The target is a SHOCT domain-containing protein from Eubacteriales, possibly a single domain of it.

Target sequence: MELIDALNETYELRRKNFMFKLTGALYRPFRQEYDACVSMFLPSESITFACRMAASFYPAGFASYRYNPSDEVYGTLMVSNARIFFCRYSDKRSFSYEISADDITDVYYDTDPKEAYLRVNGRNIVFVIHDELAVVERLKKAVDELRYAQPEPEAAAPIQTNPADNMDQITEAIKNLKSLLDLGAITQEEFDAKKKQLLGL

Starting nanobody, numbered sequentially along the chain: EVQLQASGGGLVQAGGSLRLSCAASRSLDDFLPAGWYRQAPGKQRELVASISHLNYTYYPDSVKGRFAISRDNAENTVYLQMNSLKPEDTAVYYCNTRDYDDNEFWGQGTQVTVSS

Predicted starting complex, target first:
């Protein structure tokens, strides 16, 4: 599924966008962030969910991940056949976070009639989402498909998993980060901070 | 840009109630969460309530069950109902919101003083 198709699908799920569905009007993405998101995909990666929505992010290892609206940031949340990830682009800050399928350690899902809470625990980072039931239910389905997919993900097999693979993955992440910097999607300060994080410094 | 005007503070006895108001100069539907913060002398500003764009609320344990945040989109106003007030609730209270670009907007503070 293309990113625009996934974004359009979830846009139509929103209760306030019901009239969009009736009128046939096309979804119009937030262009700068959309272009940044597209640049992050591997050639073999396919999207199963995308929505411009709020999410909160925490280091792994907290005792509790209570939903707190003041911790939320607004951006593009995506699920692919390889990972769950979030891309934010703005004039002030640009960043991304991800949890690969192999790094998901736990998923917690709770609902009420109108809303749902989803927590996706990774080895290093936790995603917390609280939003409309229809959207989060679709997200949960995509996360379940990611977790319980067949053991041969296309992106993992071709990367050649030798002892230097972590450095190769870090190098590729830095190249992608550099591309965002060159496009003006992130600042030099944001690039330096994320590069430092990726290198474990 | 949005301007926020906080009001409703005052002096109240312990166990009393106050209602704070935060009027916005434009629609709150264009913004992410709204929140109330407080700052006592010599302390850092701390969150006391937040409300999401979907009207979900959060409270830290220090005020949970005593404070209630709400909003009225027709009046572009966010409220903080404070019940069972304690002397340790004495602070300057500020409201805030953020837009989709993480620009924060703060109201002027309103003093709340709780006497024992």
């Amino acid at each position: 599924m293309e990113l625009i198709d996934a974004l359009n699908e979830t846009y139509e799920l929103r209760r306030k966008n019901f009239m969009f569905k009736l009128t046939g009007a096309l979804y119009r993405p937030f262009r700068q962030e959309y272009d940044a998101c597209v640049s992050m995909f591997l050639p073999s990666e396919s999207i199963t969910f995308a929505c411009r929505m709020a999410a909160s992010f925490y280091p792994a290892g907290f005792a509790s991940y209570r939903y707190n609206p003041s911790d939320e940031v607004y951006g593009t949340l995506m699920v692919s056949n390889a990972r769950i990830f979030f891309c934010r682009y703005s004039d002030k800050r640009s960043f991304s976070y991800e949890i690969s399928a192999d790094d998901i350690t736990d998923v917690y899902y709770d609902t009420d009639p109108k809303e749902a809470y989803l927590r996706v625990n990774g080895r290093n980072i936790v995603f917390v989402i609280h939003d409309e039931l229809a959207v989060v239910e679709r997200l949960k389905k995509a996360v379940d498909e990611l977790r319980y997919a067949q053991p041969e993900p296309e992106a993992a097999a071709p990367i050649q998993t030798n002892p230097a693979d972590n450095m190769d993955q870090i190098t590729e992440a830095i190249k992608n980060l550099k591309s965002l910097l060159d496009l003006g999607a992130i600042t030099q300060e944001e690039f330096d901070a994320k590069k430092k994080q990726l290198l474990g410094l | 840009e949005v301007q926020l005007q906080a009001s409703g503070g005052g002096l109240v006895q312990a166990g009393g109630s106050l209602r704070l108001s935060c009027a916005a100069s434009r629609s709150l539907d264009d913004f992410l969460p709204a929140g109330w913060y407080r700052q006592a002398p010599g302390k850092q500003r701390e969150l006391v309530a937040s409300i999401s764009h979907l009207n979900y609320t959060y409270y830290p344990d220090s005020v949970k069950g005593r404070f209630a945040i709400s909003r009225d989109n027709a009046e572009n106003t966010v409220y903080l109902q404070m019940n069972s007030l304690k002397p340790e609730d004495t602070a300057v209270y500020y409201c805030n919101t953020r837009d989709y670009d993480d620009n924060e907007f703060w109201g002027q503070g309103t003093q709340v003083t709780v006497s024992s």

All structures and binding effects described here come from computer models, and none is an experimental measurement.

Round 1 makes the edit p.Tyr100Phe in the binder's CDR3, where the tyrosine rests against the target's Tyr74 and hydrogen-bonds to its Arg88 through the backbone. The modelled interaction is essentially unchanged, and the starting design remains the incumbent. Phenylalanine keeps both contacts, so the hydroxyl appears dispensable.

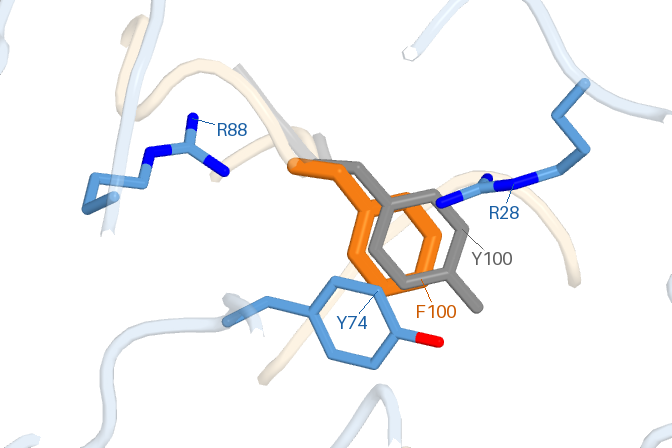
The edit p.Tyr100Phe near the target's Arg28, Tyr74 and Arg88, with the old side chain gray, the new one orange and target residues blue. Throughout, dashed lines are the polar contacts of just the one model drawn; the description keeps to bonds found in a majority of the models.

Round 2 combines p.Ser50Gly in CDR2 with p.Asp101Glu in CDR3. Ser50 hydrogen-bonds to the target's Asn68, while Asp101 only grazes its Arg88 and Lys92. The variant scores far below the incumbent and cannot be placed reliably on the target. Loss of the serine's hydrogen bond is a plausible cause, though the longer acid may also contribute.

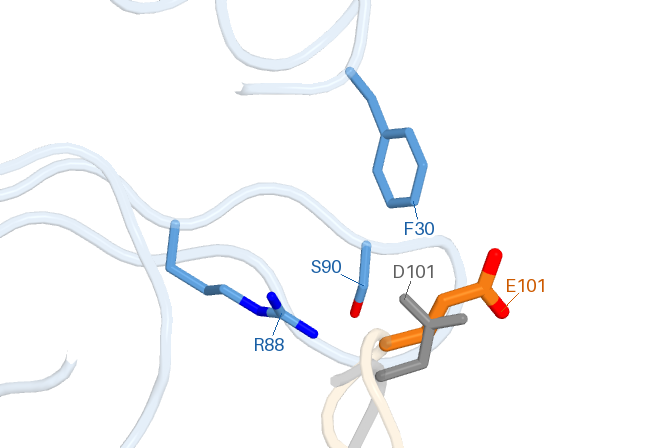
The edit p.Asp101Glu with the target's Phe30, Arg88 and Ser90.

Round 3 brings two CDR2 edits, p.Leu54Asn and p.Tyr58Asn. The leucine lies against the target's Asp131 and Glu132, the tyrosine against its Arg66 and Asn68. Together they cause a large predicted loss, with no dependable binding orientation. Small polar amides probably cannot replace so much packing surface, but the two effects are not separable.

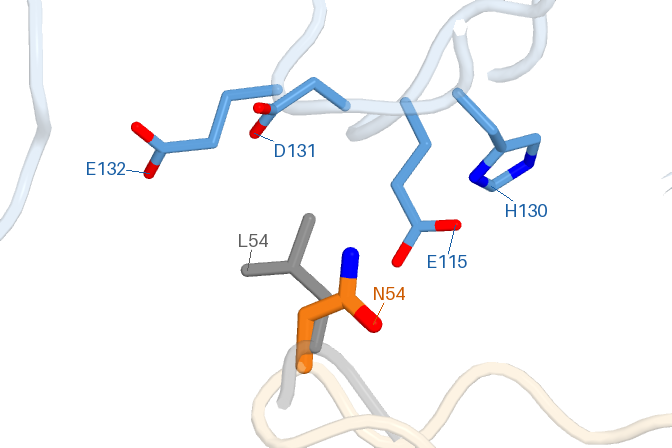
The edit p.Leu54Asn, overlaid on the earlier design's pose, beside the target's Glu115, His130, Asp131 and Glu132.

In round 4, p.Tyr58Arg alone replaces the ring that covers the target's Arg66 and Asn68. The result is a much poorer predicted binder whose position on the target is uncertain. An aromatic face can lie flat against arginine and amide groups, whereas the new arginine likely gives up that fit and brings a like charge toward Arg66.

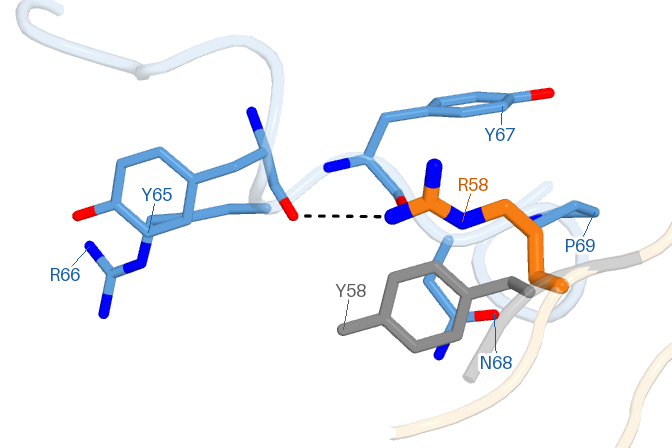
The edit p.Tyr58Arg among the target's Arg66, Tyr67, Asn68 and Pro69.

Round 5 pairs p.Tyr56Phe in CDR2 with p.Tyr100Phe. Tyr56 contacts the target's Tyr67 and His130, and Tyr100 its Tyr74 and Arg88. The modelled interaction gets stronger, and both edits pass into a new incumbent. Phe56 retains the old partners and adds the target's Glu115 and Asp131, although the binder's Leu54 slips off Glu132. Since p.Tyr100Phe was neutral alone, the gain probably comes from position 56, where a ring without a hydroxyl may seat more closely.

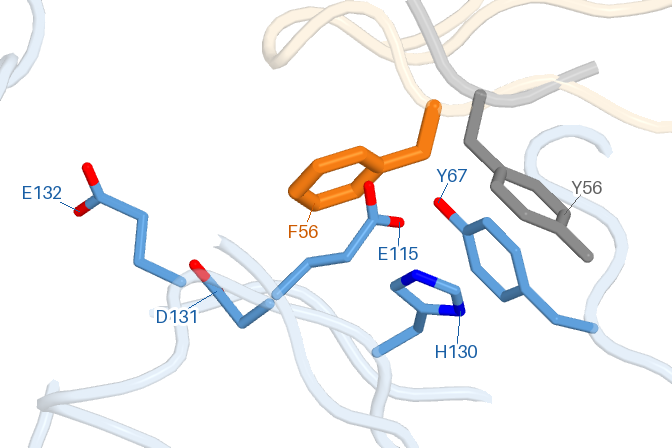
The edit p.Tyr56Phe with the target's Tyr67, Glu115, His130 and Asp131.

Round 6 introduces p.Leu54Trp, at a leucine that now only brushes the target's Arg14, Asp131 and Glu132. The edit is predicted to be very harmful. Tryptophan nevertheless packs against the target's Phe20, Asp131 and Glu132 and hydrogen-bonds to Asp131, while the binder's Ser50 loses its hold on the target's Pro69. The bulky ring may lever CDR2 out of place, so that added local contacts cost more than they bring.

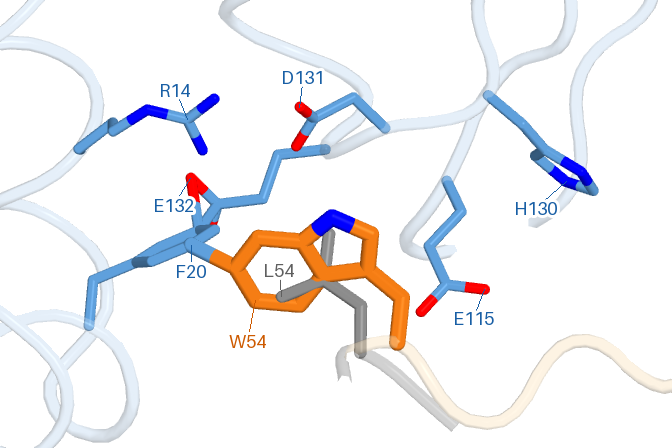
The edit p.Leu54Trp near the target's Arg14, Phe20, Asp131 and Glu132.

Round 7 joins p.Pro33Glu in CDR1 to the reversal p.Phe56Tyr. Pro33 sits on the target's Pro69 and Ser70, and Phe56 on its Tyr67, Glu115, His130 and Asp131. This pair scores well below the incumbent, by a wide margin, and yields no trustworthy complex. Tyr56 allowed a defined complex in the starting design, so suspicion falls on pressing a charged glutamate against the nonpolar Pro69, though that edit is not isolated.

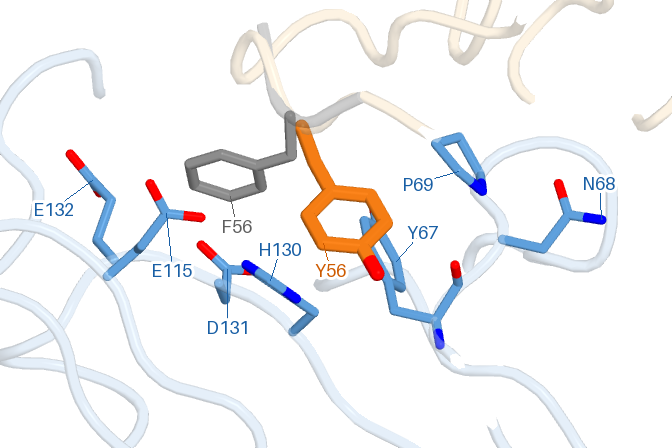
The edit p.Phe56Tyr, overlaid on the earlier design's pose, with the target's Tyr67, Glu115, His130 and Asp131.

The edit in round 8 is p.Asp29Thr, at a CDR1 aspartate with no lasting target contact. It gives a predicted gain and is carried forward. Thr29 itself only skims the target's Gly24 and Ala25, but the binder's Leu32 now reaches the target's Glu72 and Val73, and Phe100 reaches Ala25. An uncharged side chain is easier to bring near this largely nonpolar stretch, which may let the loop settle closer.

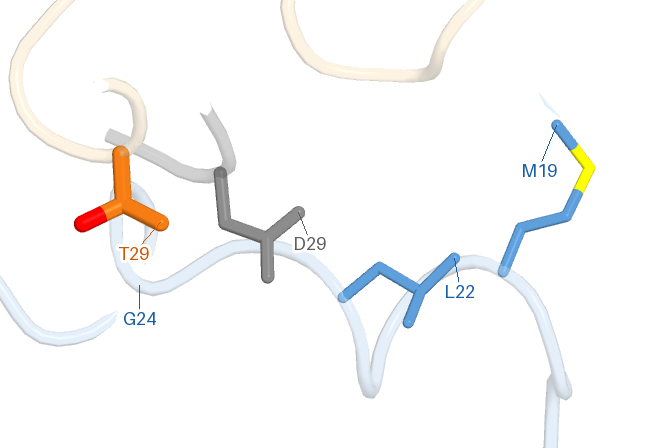
The edit p.Asp29Thr beside the target's Met19, Leu22 and Gly24.

Round 9 makes p.Asp30Ala in CDR1 and p.His53Ser in CDR2. Asp30 forms a salt bridge with the target's Arg28, and His53 lightly touches its Thr23, Ala25, Ala54 and Tyr74. The modelled interaction gets much weaker. Ala30 finds no stable partner, and the binder shifts, lifting its Leu32 off the target's Glu72, Val73 and Tyr74. New contacts appear, including a hydrogen bond from Ser53 to Tyr74 and a salt bridge from the binder's Asp102 to the target's Arg93, but they apparently do not compensate. Either edit could be responsible.

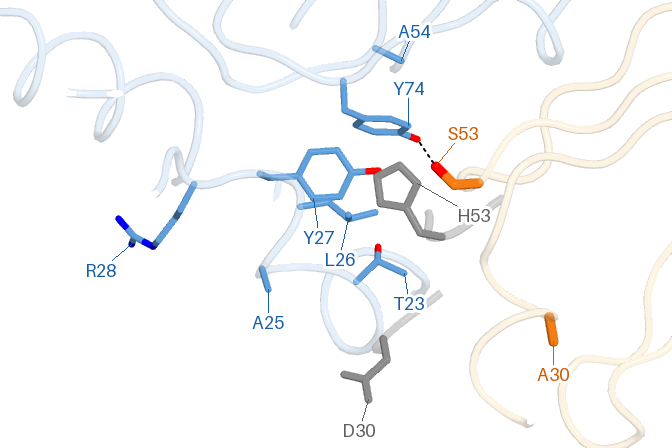
The edits p.His53Ser and p.Asp30Ala with the target's Thr23, Ala25, Arg28, Ala54 and Tyr74.

Round 10 couples the reversal p.Thr29Asp with p.Arg98Asn in CDR3. Thr29 lies at the edge of the target's Gly24 and Ala25, while Arg98 hydrogen-bonds to the backbone of its Ser70 and Glu72. The predicted loss is large. Neither new residue holds a target contact, and the binder's Leu32 and Pro33 give up some packing. Besides the cost of undoing round 8, asparagine is probably too short to reach the backbone that arginine binds.

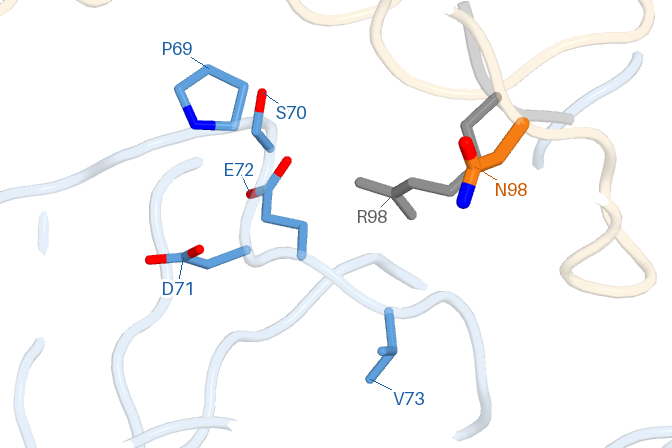
The edit p.Arg98Asn near the target's Ser70, Asp71 and Glu72.

In round 11, p.Pro33Tyr puts an aromatic ring where proline meets the target's Pro69 and Ser70. The variant is a far poorer predicted binder. Tyr33 still touches Ser70 but leaves Pro69, suggesting that only a compact side chain fits against this part of the target.

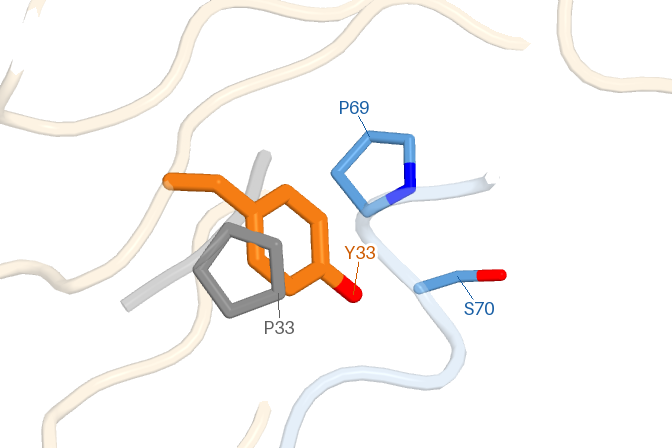
The edit p.Pro33Tyr beside the target's Pro69 and Ser70.

Round 12 tests p.Phe56Tyr with p.Arg98His, altering the ring near the target's Tyr67 and His130 and the arginine bound to its Ser70 and Glu72 backbone. The combination is predicted to be strongly harmful, and no convincing arrangement emerges. Histidine lacks arginine's reach and is mostly uncharged, which may add to the cost of restoring the hydroxyl at position 56.

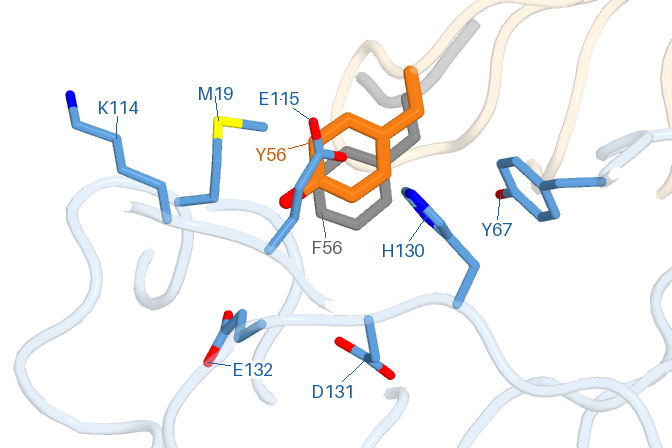
The edit p.Phe56Tyr among the target's Tyr67, Glu115, His130 and Asp131.

Round 13 exchanges aromatic rings through p.Phe56Ser and p.Phe100Leu. Phe56 covers the target's Tyr67, Glu115, His130 and Asp131, and Phe100 its Ala25, Arg28 and Tyr74. The design scores below the incumbent. Ser56 keeps Tyr67 and hydrogen-bonds to Glu115, but loses His130 and Asp131. Leu100 holds Tyr74 and the backbone bond to Arg88, trading Ala25 and Arg28 for the target's Leu26. Reduced packing at either site could explain the decline.

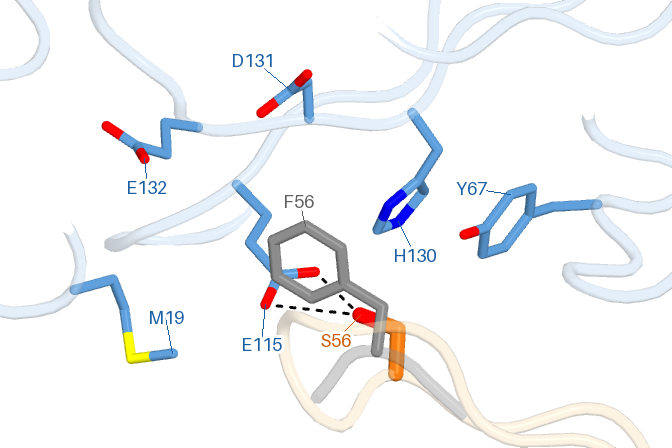
The edit p.Phe56Ser with the target's Tyr67, Glu115, His130 and Asp131.

Round 14 combines p.Ser50Ala with p.Phe100Leu. Ser50 hydrogen-bonds to the target's Asn68 and touches Pro69, while Phe100 spans its Ala25, Arg28 and Tyr74. A large predicted loss follows. Ala50 stays on Pro69 without the hydrogen bond, and Leu100 contacts Ala25 and Leu26 but leaves Tyr74 and Arg28. The leucine also featured in the milder loss of round 13, which hints that the serine hydroxyl matters, without proving it.

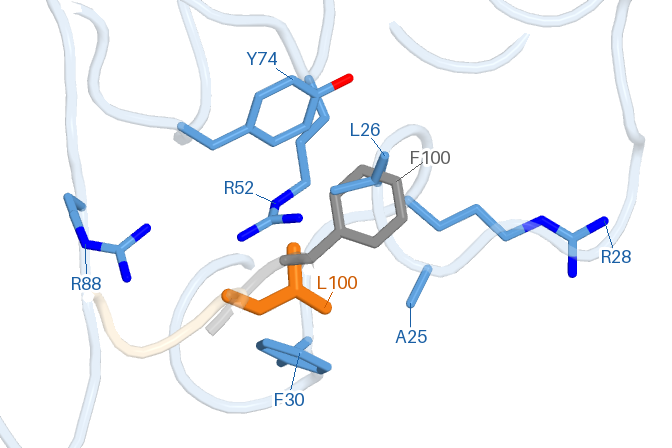
The edit p.Phe100Leu near the target's Ala25, Leu26, Arg28, Tyr74 and Arg88.

Round 15 applies p.Tyr58Lys and p.Phe100Tyr, changing the ring on the target's Arg66 and Asn68 and the one on its Ala25, Arg28 and Tyr74. The variant scores far below the incumbent, with its placement unresolved. Tyrosine and phenylalanine were interchangeable at position 100 in round 1, so lysine is the likelier cause, again substituting a positive charge for a ring beside Arg66.

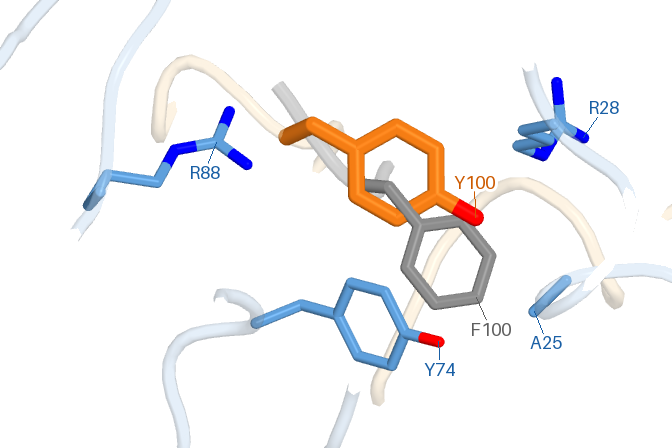
The edit p.Phe100Tyr, overlaid on the earlier design's pose, with the target's Ala25, Arg28, Tyr74 and Arg88.

Round 16 makes p.Pro33Val and the CDR2 edit p.Asn55Gly. Pro33 rests on the target's Pro69 and Ser70, and Asn55 has no consistent partner. This is a better predicted binder, and it becomes the incumbent with both edits. Val33 keeps Pro69, Gly55 just reaches the target's Met19, and the binder's Leu32 lets go of Glu72. These contacts do not explain the gain. Valine remains compact and nonpolar, and glycine may ease the turn in CDR2, but neither can be credited alone.

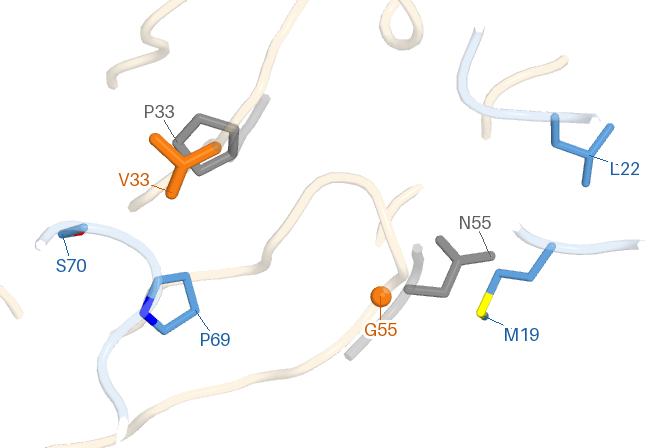
The edits p.Pro33Val and p.Asn55Gly with the target's Met19, Leu22, Pro69 and Ser70.

Round 17 pairs p.Val33Arg with p.Phe56Tyr. The valine contacts the target's Pro69, and the phenylalanine its Tyr67, Glu115, His130 and Asp131. The modelled interaction gets far weaker. Arg33 packs on Pro69 and Ser70 and hydrogen-bonds to their backbone, while Tyr56 bonds to the target's Asn17 and lies on Glu115 and Glu132, away from Tyr67 and His130. The new hydrogen bonds seem a poor exchange for the ring's former seat, though either edit might have displaced it.

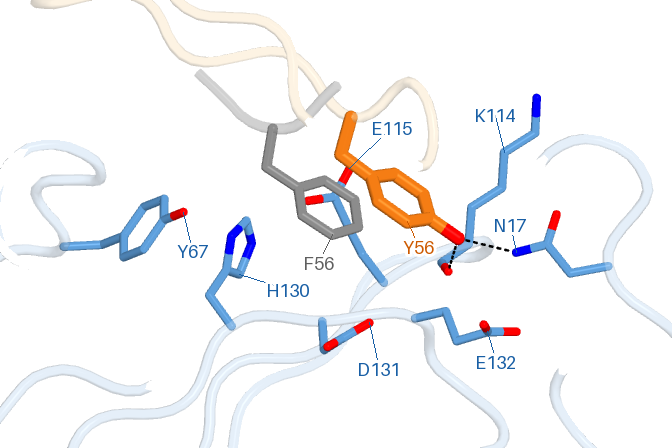
The edit p.Phe56Tyr near the target's Asn17, Tyr67, Glu115, His130 and Glu132.

Round 18 brings p.Ile51Tyr in CDR2 together with p.Phe100Met. Ile51 makes only glancing contact with the target's Pro69, and Phe100 lies across its Ala25, Arg28 and Tyr74. The pair is predicted to be harmful, so the incumbent stands. Tyr51 adds no contact, and Met100 keeps Ala25, Tyr74 and the backbone bond to Arg88 but loses Arg28. A flexible chain may fill this site less well than a ring, or the bulkier residue 51 may disturb CDR2.

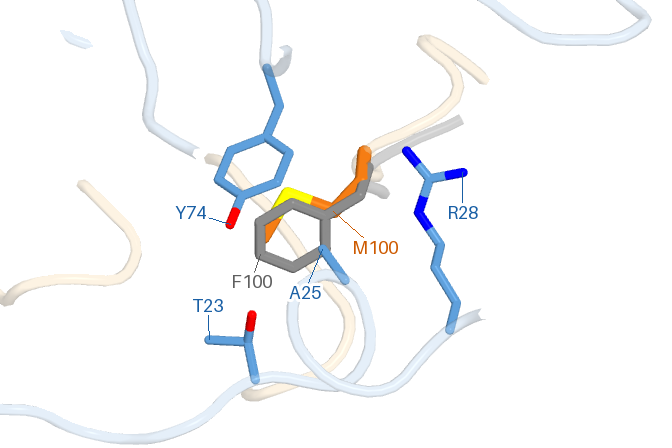
The edit p.Phe100Met with the target's Thr23, Ala25, Arg28 and Tyr74.

The best design overall comes from round 16 and carries p.Asp29Thr, p.Pro33Val, p.Asn55Gly, p.Tyr56Phe and p.Tyr100Phe. It is a far better predicted binder than the starting nanobody, and its interface is modelled with confidence.

Final sequence: EVQLQASGGGLVQAGGSLRLSCAASRSLTDFLVAGWYRQAPGKQRELVASISHLGFTYYPDSVKGRFAISRDNAENTVYLQMNSLKPEDTAVYYCNTRDFDDNEFWGQGTQVTVSS

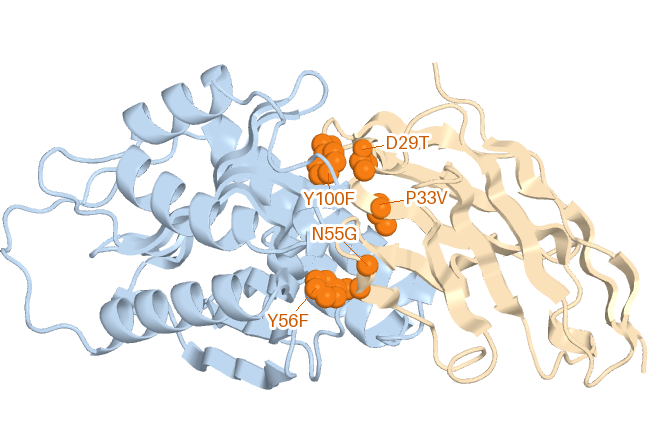
The whole final complex, with the target pale blue, the binder pale orange and side chains that differ from the start as orange spheres.

Against this target, the predictions favor a close fit around the stretch from Arg66 to Tyr74. The binder is best served by Tyr58 over the target's Arg66 and Asn68, Phe56 against Tyr67 and His130, and an aromatic ring at position 100 on Tyr74. Position 33 suits a compact nonpolar residue, valine or proline, against Pro69. Uncharged Thr29, which in the final model rests on the target's Leu22 and Thr23, is preferred to aspartate, and Gly55 is favored at least alongside Val33.

The predictions also favor keeping Ser50 for the target's Asn68 and Arg98 for the backbone of Ser70 and Glu72, although both were changed only in paired edits. In the final model, the binder's Asp61, Asp101 and Asp102 form salt bridges with the target's Arg66, Arg28 and Arg88, respectively. The predictions argue against positive charge at binder position 58, bulky or charged residues at 33, tryptophan at 54, and giving up the rings at 56 and 100. An extra hydrogen bond appears to be worth little here when it comes at the expense of existing packing.